A site that mixes aromatic and aliphatic side chains with charged ones poses a double problem: a binder must cover the nonpolar surface without stranding a charge away from water or a partner. The site considered here, on a bacterial type 11 methyltransferase, is of this kind and is built mostly from loops and helices. The binder is a nanobody. All structures and outcomes below are model predictions, and none has been checked by experiment.

The target sequence is: MKSIHYILFALCLYTCGTNASAQTRYLNKAGDPNGIDKWYMGRQIAHVMSHFGIEWLERPEREFEENTTTLIKNLQLQPGMNVADIGAGSGYHSRLISKQIEKGKVYAVDVEPIMLVYLKQRIVQENLQNIVPVLGTISSVSLPNESVDMMLLVDVYHEFSYPYEMSQSMFNALKPNGKLVLVEFRAEDESVPIKTIHKMSEAQAVKELKAVGFRLEKNMKNLPWQHCMIFIKE

The starting nanobody sequence is: ELQLVESGGGLVQAGGSLTVSCAASGFPINYFLMHWSRQAPGKERELVATIRIDGKTYYADTVKGRFTISRDNAKNTLYLQMNSLKPEDTAMYYCARDPYPREPDEYWGQGTQVTVSG

Modelled complex:
């Protein structure tokens, strides 16, 4: 009872007329239909969620499936911290973070303007004055250098179409000794009911983030379906 | 409020052609990965064709070269053009939305019957 017909190869025509080491960081190659036919460091990049995924982001069972209470505790947030929520979407995590940092700021970054519209509406509705919507790009978080203490990425890194450039922009935006917290569904666990291309292994995340200067400090093993990988900028 | 309505099925002779349609309401089809699947009597449902958000297409080996999936975003409608039809193509045809990021696919319509005689 298996549909194992996902290995349709596309013939990549190689007539490489250059001998320079100007090989692209990205490989264009067919793969999972849920991907964008683009590969980075051996991983196919997944297709992004549309704004019609708000119901997924705000699903009632999210706390149980992801244990967001434990996730927020893992961050060890302190009053006055500046925290970026990268790929903020509807602002699910931004709203939780804003309540823990009092006079600090949450920079809720998303590349989709319509997501920021939803977020702004929720900010007004809940009177959350310390959340700052930020429009990013496909290659930059659009934050000033050394401006934040911590960045949180929940289920978004594996969908970056320019992960190297985005990771560089994240590295630059973090203060010295700042932390990047990467939350991704575990690729090592077949029982997690998420499409394979939307999962990420710890080994792959370490490989990709080390390439831009991050070091894995720890992976908190206390979430039901996801890694909680804490990377540091030294 | 979310609906998928398949239509355009019917009886066709072997070697003939037919286009089936899937009208979607409640969401724009170009924001999701969309499928056509089919189920013949006594058999399991099989994936026939896929169209990605970026418009690229994939086909099962049994229909490759004969079937074409397409969409009209203005009409919010998915199509399957079936050429060189064979009796083995006889089945109920369904469209489905691929839910991000979970499994499995979402089937909401009644399907449309395609019967290939001869």
């Amino acid at each position: 009872m298996k549909s194992i017909h996902y290995i349709l190869f596309a013939l990549c025509l190689y007539t490489c007329g250059t001998n320079a080491s100007a090989q692209t960081r990205y490989l264009n190659k067919a793969g999972d239909p849920n991907g964008i036919d683009k590969w980075y460091m051996g991983r196919q990049i997944a297709h992004v969620m549309s704004h019609f995924g708000i119901e997924w982001l705000e699903r009632p069972e999210r706390e149980f499936e992801e244990n967001t209470t434990t996730l927020i505790k893992n961050l060890q947030l302190q009053p006055g911290m500046n925290v970026a929520d990268i790929g903020a979407g509807s602002g699910y995590h931004s709203r939780l973070i804003s309540k823990q940092i009092e006079k600090g700021k949450v920079y809720a970054v998303d590349v989709e303007p319509i997501m920021l519209v939803y977020l702004k509406q929720r900010i007004v509705q809940e009177n959350l004055q310390n959340i700052v919507p930020v429009l990013g790009t496909i290659s930059s978080v659009s934050l000033p250098n050394e401006s934040v203490d911590m960045m949180l990425l929940v289920d978004v890194y594996h969908e970056f179409s320019y992960p190297y450039e985005m990771s560089q922009s994240m590295f630059n935006a973090l203060k010295p000794n700042g932390k990047l917290v990467l939350v991704e569904f575990r690729a090592e666990d077949e029982s997690v009911p998420i499409k394979t291309i939307h999962k990420m292994s710890e080994a792959q995340a370490v490989k990709e983030l080390k390439a831009v200067g991050f070091r894995l400090e720890k992976n908190m093993k206390n979430l039901p379906w996801q890694h909680c990988m804490i990377f540091i900028k030294e | 409020e979310l609906q998928l309505v398949e239509s355009g099925g019917g009886l066709v002779q072997a070697g003939g052609s037919l286009t089936v349609s899937c009208a979607a309401s409640g969401f724009p089809i170009n924001y999701f990965l969309m499928h056509w699947s089919r189920q013949a009597p006594g058999k399991e449902r099989e994936l026939v064709a896929t169209i990605r958000i970026d418009g690229k297409t994939y086909y099962a080996d049994t229909v490759k070269g004969r079937f074409t999936i397409s969409r009209d975003n203005a009409k919010n409608t998915l199509y399957l053009q079936m050429n060189s039809l064979k009796p083995e193509d006889t089945a109920m045809y369904y469209c489905a939305r691929d839910p991000y990021p979970r499994e499995p696919d979402e089937y909401w319509g009644q399907g449309t019957q395609v019967t290939v005689s001869g």

Residues are numbered sequentially along each chain, not by an antibody scheme. Each step mutates the parent sequence, meaning the best nanobody so far, and is judged against it.

The first step makes Y31N in CDR1, exchanging an aromatic ring for a small amide. The starting nanobody cannot be placed reliably on the target, so its Tyr31 has no assignable contacts. By the model, the variant is less likely to bind, and it is discarded. Its placement is also uncertain, which leaves no structural explanation.

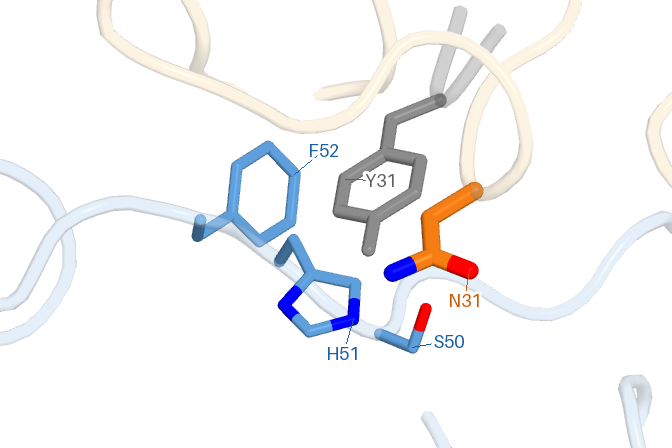
Y31N near target Ser50, His51 and Phe52, with the old side chain in gray, the new one in orange and target residues in blue. These views use one predicted model apiece and draw its polar contacts as dashes; the description keeps to bonds found in a majority of the models.

Y58Q/P99V alters CDR2 and CDR3 of the same starting sequence, again with no known contacts for the old residues. The model rates this pair as more likely to bind, and it becomes the parent sequence. A defined complex now emerges, in which binder Gln58 grazes target Gly31 and Pro33, and binder Val99 makes a backbone hydrogen bond to target Lys195. Removing proline may let CDR3 adopt a more suitable shape, although either mutation could be responsible.

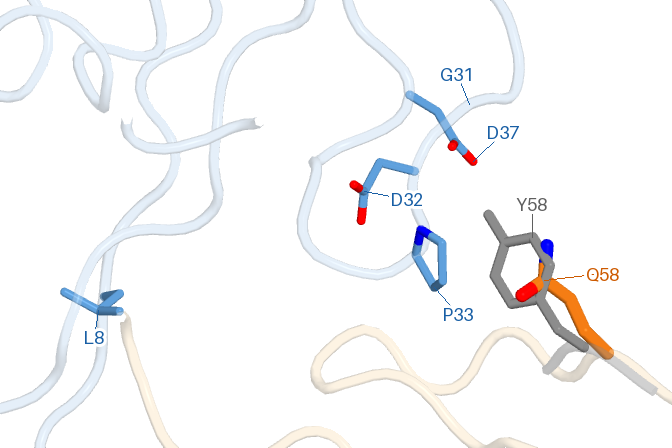
Y58Q beside target Gly31, Asp32, Pro33 and Asp37.

Y31L/Y100A replaces two binder tyrosines. Tyr31 rests against target Ser50 and Phe52, while Tyr100, in CDR3, contacts target Met49 and His198 and hydrogen bonds to Glu159. Binding becomes far less likely in the model, and the parent sequence stands. The variant has no dependable orientation on the target, suggesting that one or both rings help to seat the nanobody.

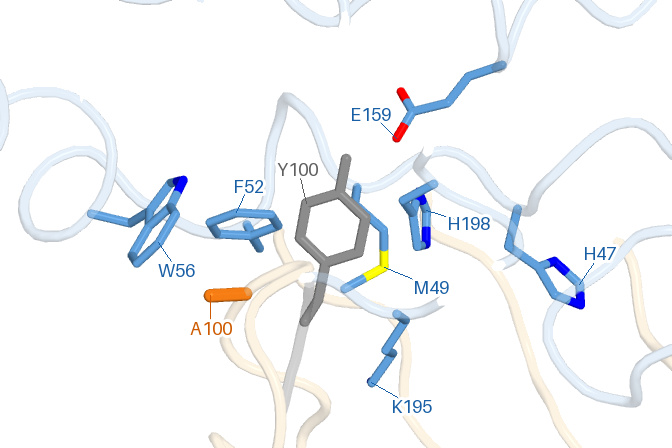
Y100A among target Met49, Trp56, Glu159 and His198.

In R52K/D98S, the mutations fall on charged residues. Binder Arg52, in CDR2, lies against target Pro33 and forms a salt bridge with Asp37; binder Asp98, in CDR3, hydrogen bonds to target Asn34 and pairs with Lys195. This variant is predicted to be less likely to bind and is set aside. Here too the model settles on no clear complex. Serine gives up a charge and lysine lacks arginine's broad guanidinium group, so either ion pair may have suffered.

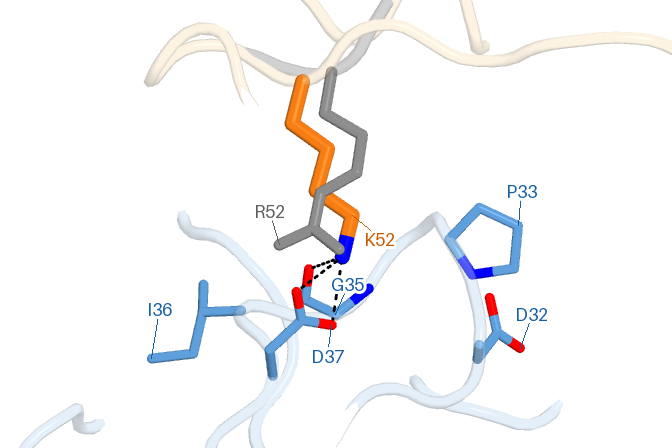
R52K beside the target segment that includes Pro33 and Asp37.

The next step, E106Y, changes a CDR3 glutamate that has no persistent contact with the target. The result is more likely to bind, by the model, and the mutation is carried forward. Binder Tyr106 makes no lasting contact either. Elsewhere, binder Glu103 gains contact with target Ile194, and binder Asp98 loses its hydrogen bond to target Asn34. These shifts do not clearly explain the gain, which may come indirectly from loop shape or charge.

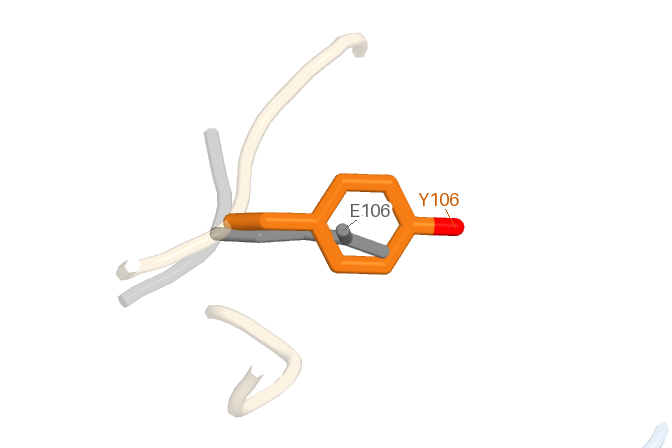
E106Y, with no target residue near enough to be drawn.

Y100S/E103V acts within CDR3. In the parent sequence, Tyr100 touches target Met49, Trp56 and His198 and hydrogen bonds to Glu159, while binder Glu103 lies along target Ile194 and Lys195 and bonds backbone to backbone with Pro193. The model finds binding less likely, so neither mutation is kept. Binder Ser100 touches target Trp56 and makes a backbone hydrogen bond to Lys195, and binder Val103 retains the bond to target Pro193. Despite a new salt bridge from binder Arg97 to target Glu55, binder Val99 and Arg102 lose their backbone bonds to target Lys195. The smaller side chains probably cover this surface less well.

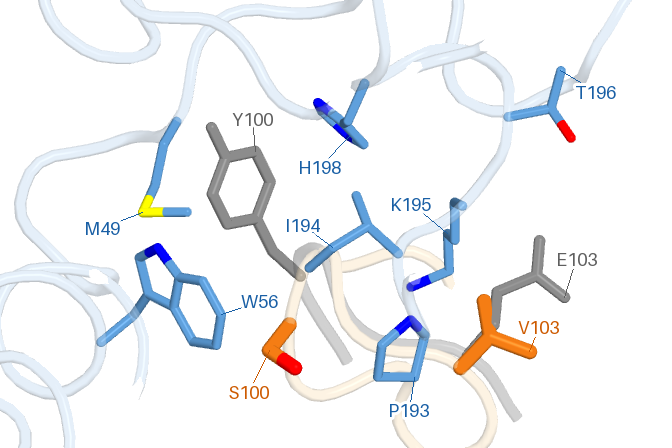
Y100S/E103V with target Met49, Trp56, Pro193, Ile194, Lys195 and His198.

P101W/P104N exchanges two CDR3 prolines. Pro101 touches target Trp56, Ile194 and His198 and shares a main-chain hydrogen bond with Lys195, whereas binder Pro104 has no regular partner. The double mutant is more likely to bind according to the model and takes over as the parent sequence. Binder Trp101 keeps the proline's contacts and also reaches target Asp155, His158, Glu159 and Phe185. Binder Asn104 remains unengaged, and Tyr100 shifts from target Glu159 and His198 toward Ser50 and Gly53. The large indole plausibly fills a pocket that proline only partly occupies, though this step alone cannot separate the two mutations.

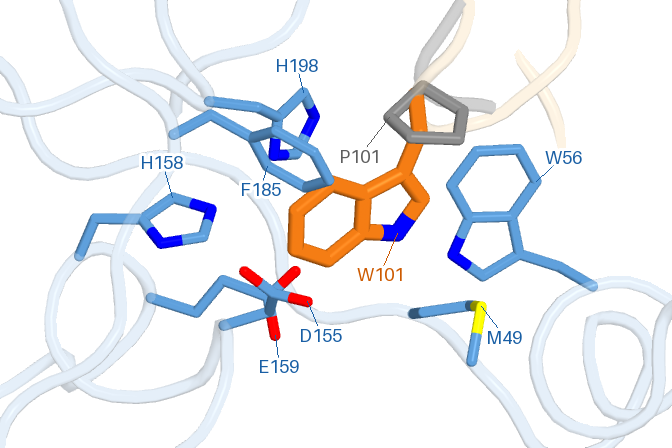
P101W among target Trp56, Asp155, His158, Glu159, Phe185 and His198.

Q58I/D105S follows. Binder Gln58 now sits against target Pro33, and Asp105 in CDR3 has no consistent contact. By the model, the likelihood of binding rises, and both mutations are retained. Binder Ile58 still meets target Pro33, and binder Ser105 finds no stable partner. Binder Tyr100 trades its hydrogen bonds with target Ser50 for one to the Phe52 backbone, and takes over from binder Val99 in bonding to target Lys195. Isoleucine may suit the nonpolar proline ring better than an amide does, but removing the aspartate's charge could also contribute.

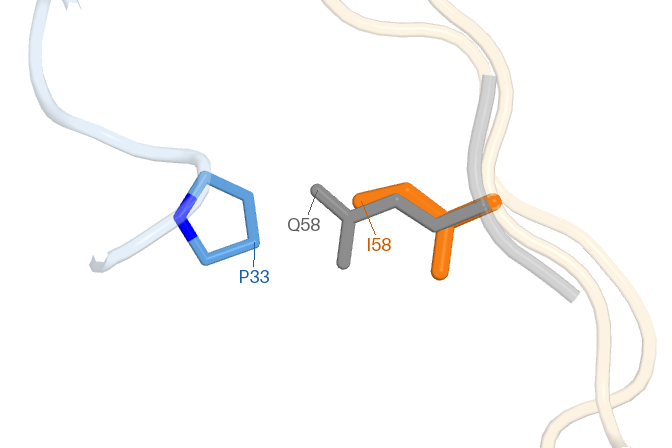
Q58I next to target Pro33.

W101F/R102V changes the pocket residue and its neighbor. Binder Trp101 has, besides its broad packing, a hydrogen bond to target His198. Binder Arg102 leans on target Trp56, makes a backbone bond to Lys195 and forms salt bridges with Glu61 and Glu65, although the like-charged Arg59 is close. The variant is less likely to bind in the model and is dropped. Binder Phe101 no longer reaches target Asp155, His158, Glu159 or Phe185, and its ring offers no hydrogen bond to His198. Binder Val102 keeps only target Trp56. Poorer pocket filling and lost charge pairing are both reasonable causes.

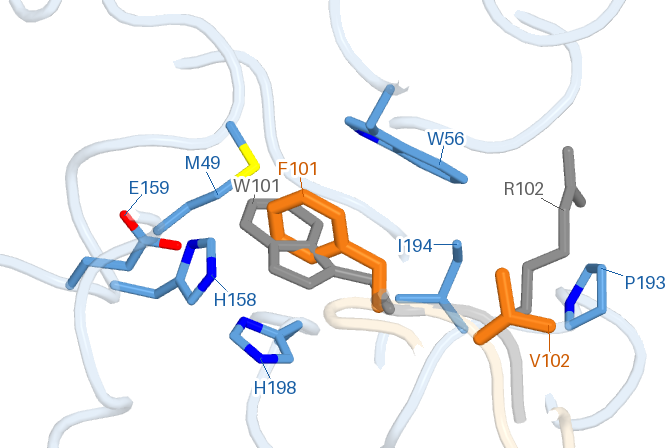
W101F/R102V with target Met49, Trp56, His158, Glu159, Ile194 and His198.

F32S is a single mutation in CDR1, where Phe32 lies against target Phe52. The model makes this variant far less likely to bind, leaving the parent sequence unchanged. Binder Ser32 holds no contact, and CDR3 rearranges: Arg97 engages target Phe52 and Glu55, while binder Tyr100 and Arg102 lose hydrogen bonds to target Phe52 and Lys195, respectively. The pairing of the two phenylalanines thus appears to support the interface well beyond its own small area.

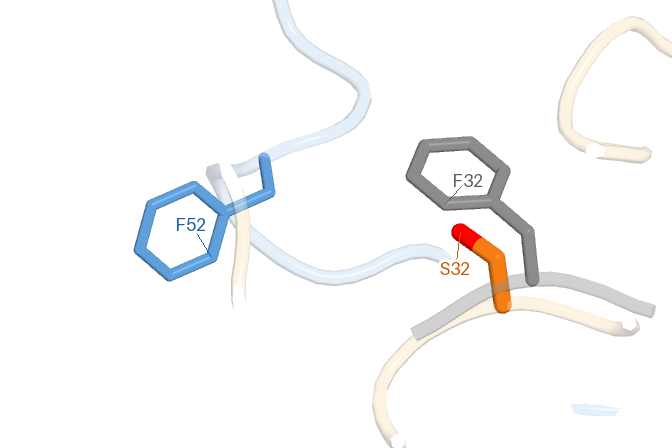
F32S next to target Phe52.

R52K/W101P pairs a conservative exchange with a reversion. Binder Arg52 still contacts target Pro33 and Asp37, and binder Trp101 occupies the pocket. Predicted binding is less likely, and the pair is not adopted. Binder Lys52 preserves both the packing and the salt bridge, but Pro101 loses target Met49, Asp155, His158, Glu159 and Phe185. The contacts point to the proline as the main cost, without showing that lysine is harmless.

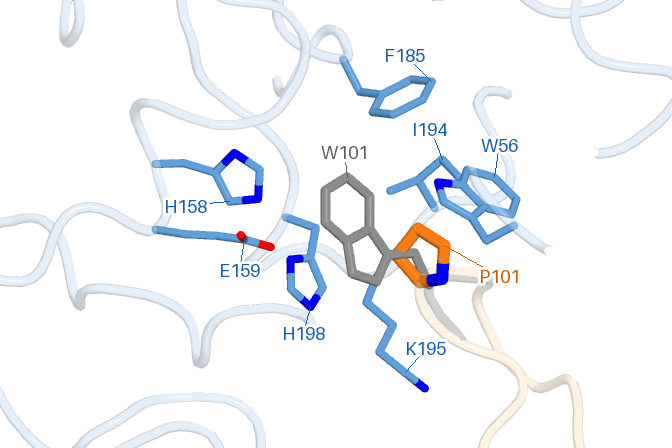
W101P among target Trp56, His158, Glu159, Phe185 and His198.

E103L replaces a binder glutamate that touches target Ile194 and bonds through its main chain to Pro193, but forms no salt bridge. This mutation leaves the nanobody more likely to bind, by the model, and enters the parent sequence. Binder Leu103 keeps the main-chain bond and lies against both target Pro193 and Ile194. Binder Tyr100 now hydrogen bonds to target Glu55 in place of Phe52 and Lys195. A nonpolar side chain probably matches this hydrophobic patch better than an unpaired carboxylate.

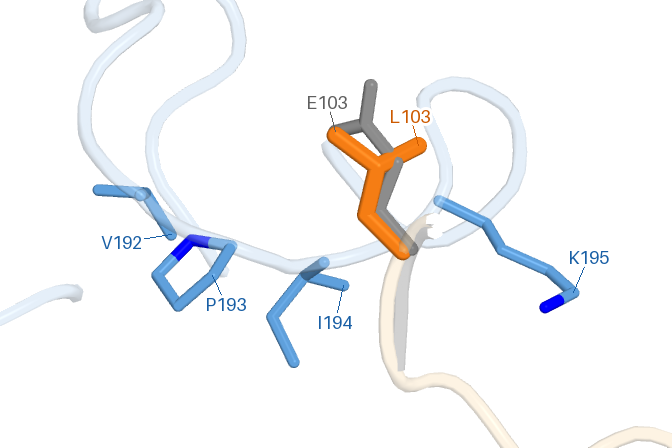
E103L along target Val192, Pro193, Ile194 and Lys195.

W101P/L103V alters both that leucine, on target Pro193 and Ile194, and the tryptophan in the pocket. The model judges the variant less likely to bind, and it is passed over. Binder Pro101 packs against only target Trp56, Ile194 and His198, while binder Val103 keeps target Pro193 but loses Ile194. Both main-chain hydrogen bonds survive, which suggests that the loss lies in the side chains.

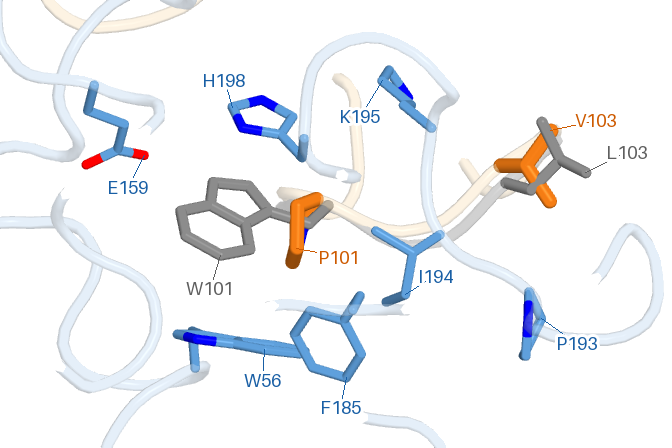
W101P/L103V with target Trp56, Phe185, Pro193, Ile194 and His198.

D98I/Y100F makes two CDR3 positions more hydrophobic. Asp98 forms a salt bridge with target Lys195, and binder Tyr100 contacts target Met49, Gly53 and Trp56 while hydrogen bonding to Glu55. By the model, binding is far less likely, so the parent sequence is kept. No reliable complex is obtained. The carboxylate, the phenolic hydroxyl or both seem to matter, in keeping with the earlier variants that changed these positions.

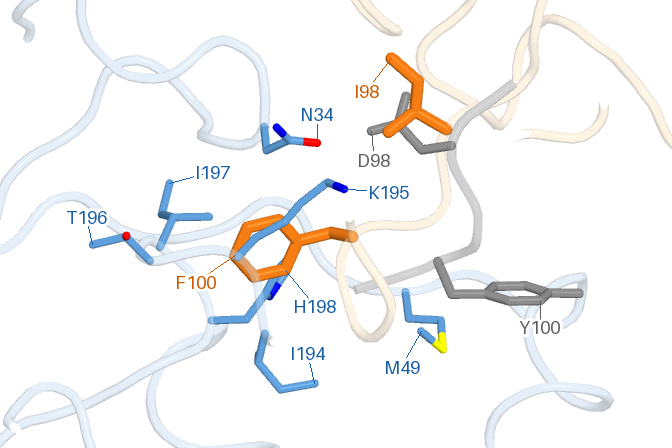
D98I/Y100F, overlaid on the parent's pose, with target Asn34, Met49, Lys195 and His198.

W101P on its own replaces the binder indole that spans the pocket and hydrogen bonds to target His198. The revertant is less likely to bind, in the model's estimate, and is not retained. Binder Pro101 keeps the main-chain bond to target Lys195 but packs against just Trp56, Ile194 and His198. Binder Tyr100 returns to target Glu159 and His198, apparently without making up the difference. Because nothing else is mutated, this step isolates the advantage of tryptophan over proline.

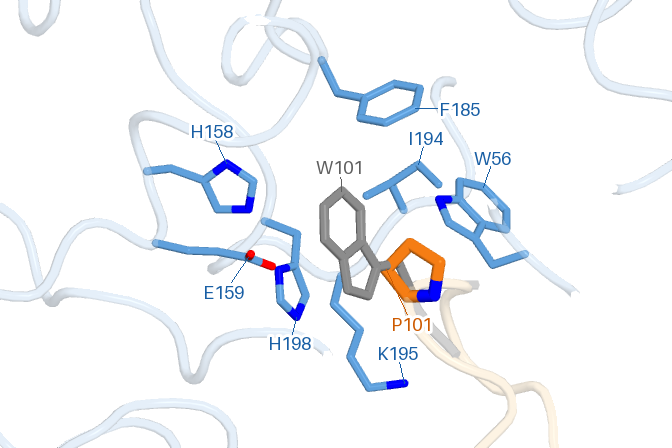
W101P with target Trp56, Glu159, Phe185, Ile194, Lys195 and His198.

The best design overall carries Y58I/P99V/P101W/E103L/P104N/D105S/E106Y. The model finds it far more likely to bind than the starting nanobody and predicts its interface with confidence.

Its sequence is: ELQLVESGGGLVQAGGSLTVSCAASGFPINYFLMHWSRQAPGKERELVATIRIDGKTIYADTVKGRFTISRDNAKNTLYLQMNSLKPEDTAMYYCARDVYWRLNSYYWGQGTQVTVSG

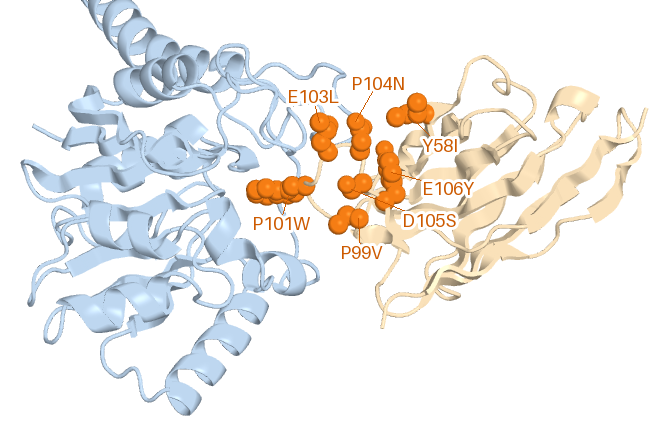
The whole final complex, with the target in pale blue, the binder in pale orange and side chains that differ from the start as orange spheres.

For this target, the predictions favor an interface centered on CDR3. Binder position 101 is best served by tryptophan, which fills the pocket lined by target Trp56, His158, Phe185 and His198, and position 103 by leucine against target Pro193 and Ile194. Main-chain hydrogen bonds tie both positions to the target loop that includes Pro193 and Lys195. In CDR1, the predictions favor an aromatic Phe32 against target Phe52. Single mutations support each of these preferences, as they do Tyr31 over asparagine and Tyr106 over glutamate, the latter without a direct contact.

Around this core, on the less certain evidence of paired mutations, the model prefers Tyr100 for its ring and hydroxyl, Ile58 against target Pro33, and complementary charges: binder Asp98 opposite target Lys195, binder Arg102 opposite target Glu61 and Glu65, and binder Arg52 opposite target Asp37. The predictions argue against shrinking the interface aromatics or trading paired polar groups for nonpolar ones. They favor added hydrophobicity where it meets nonpolar target surface and costs no salt bridge.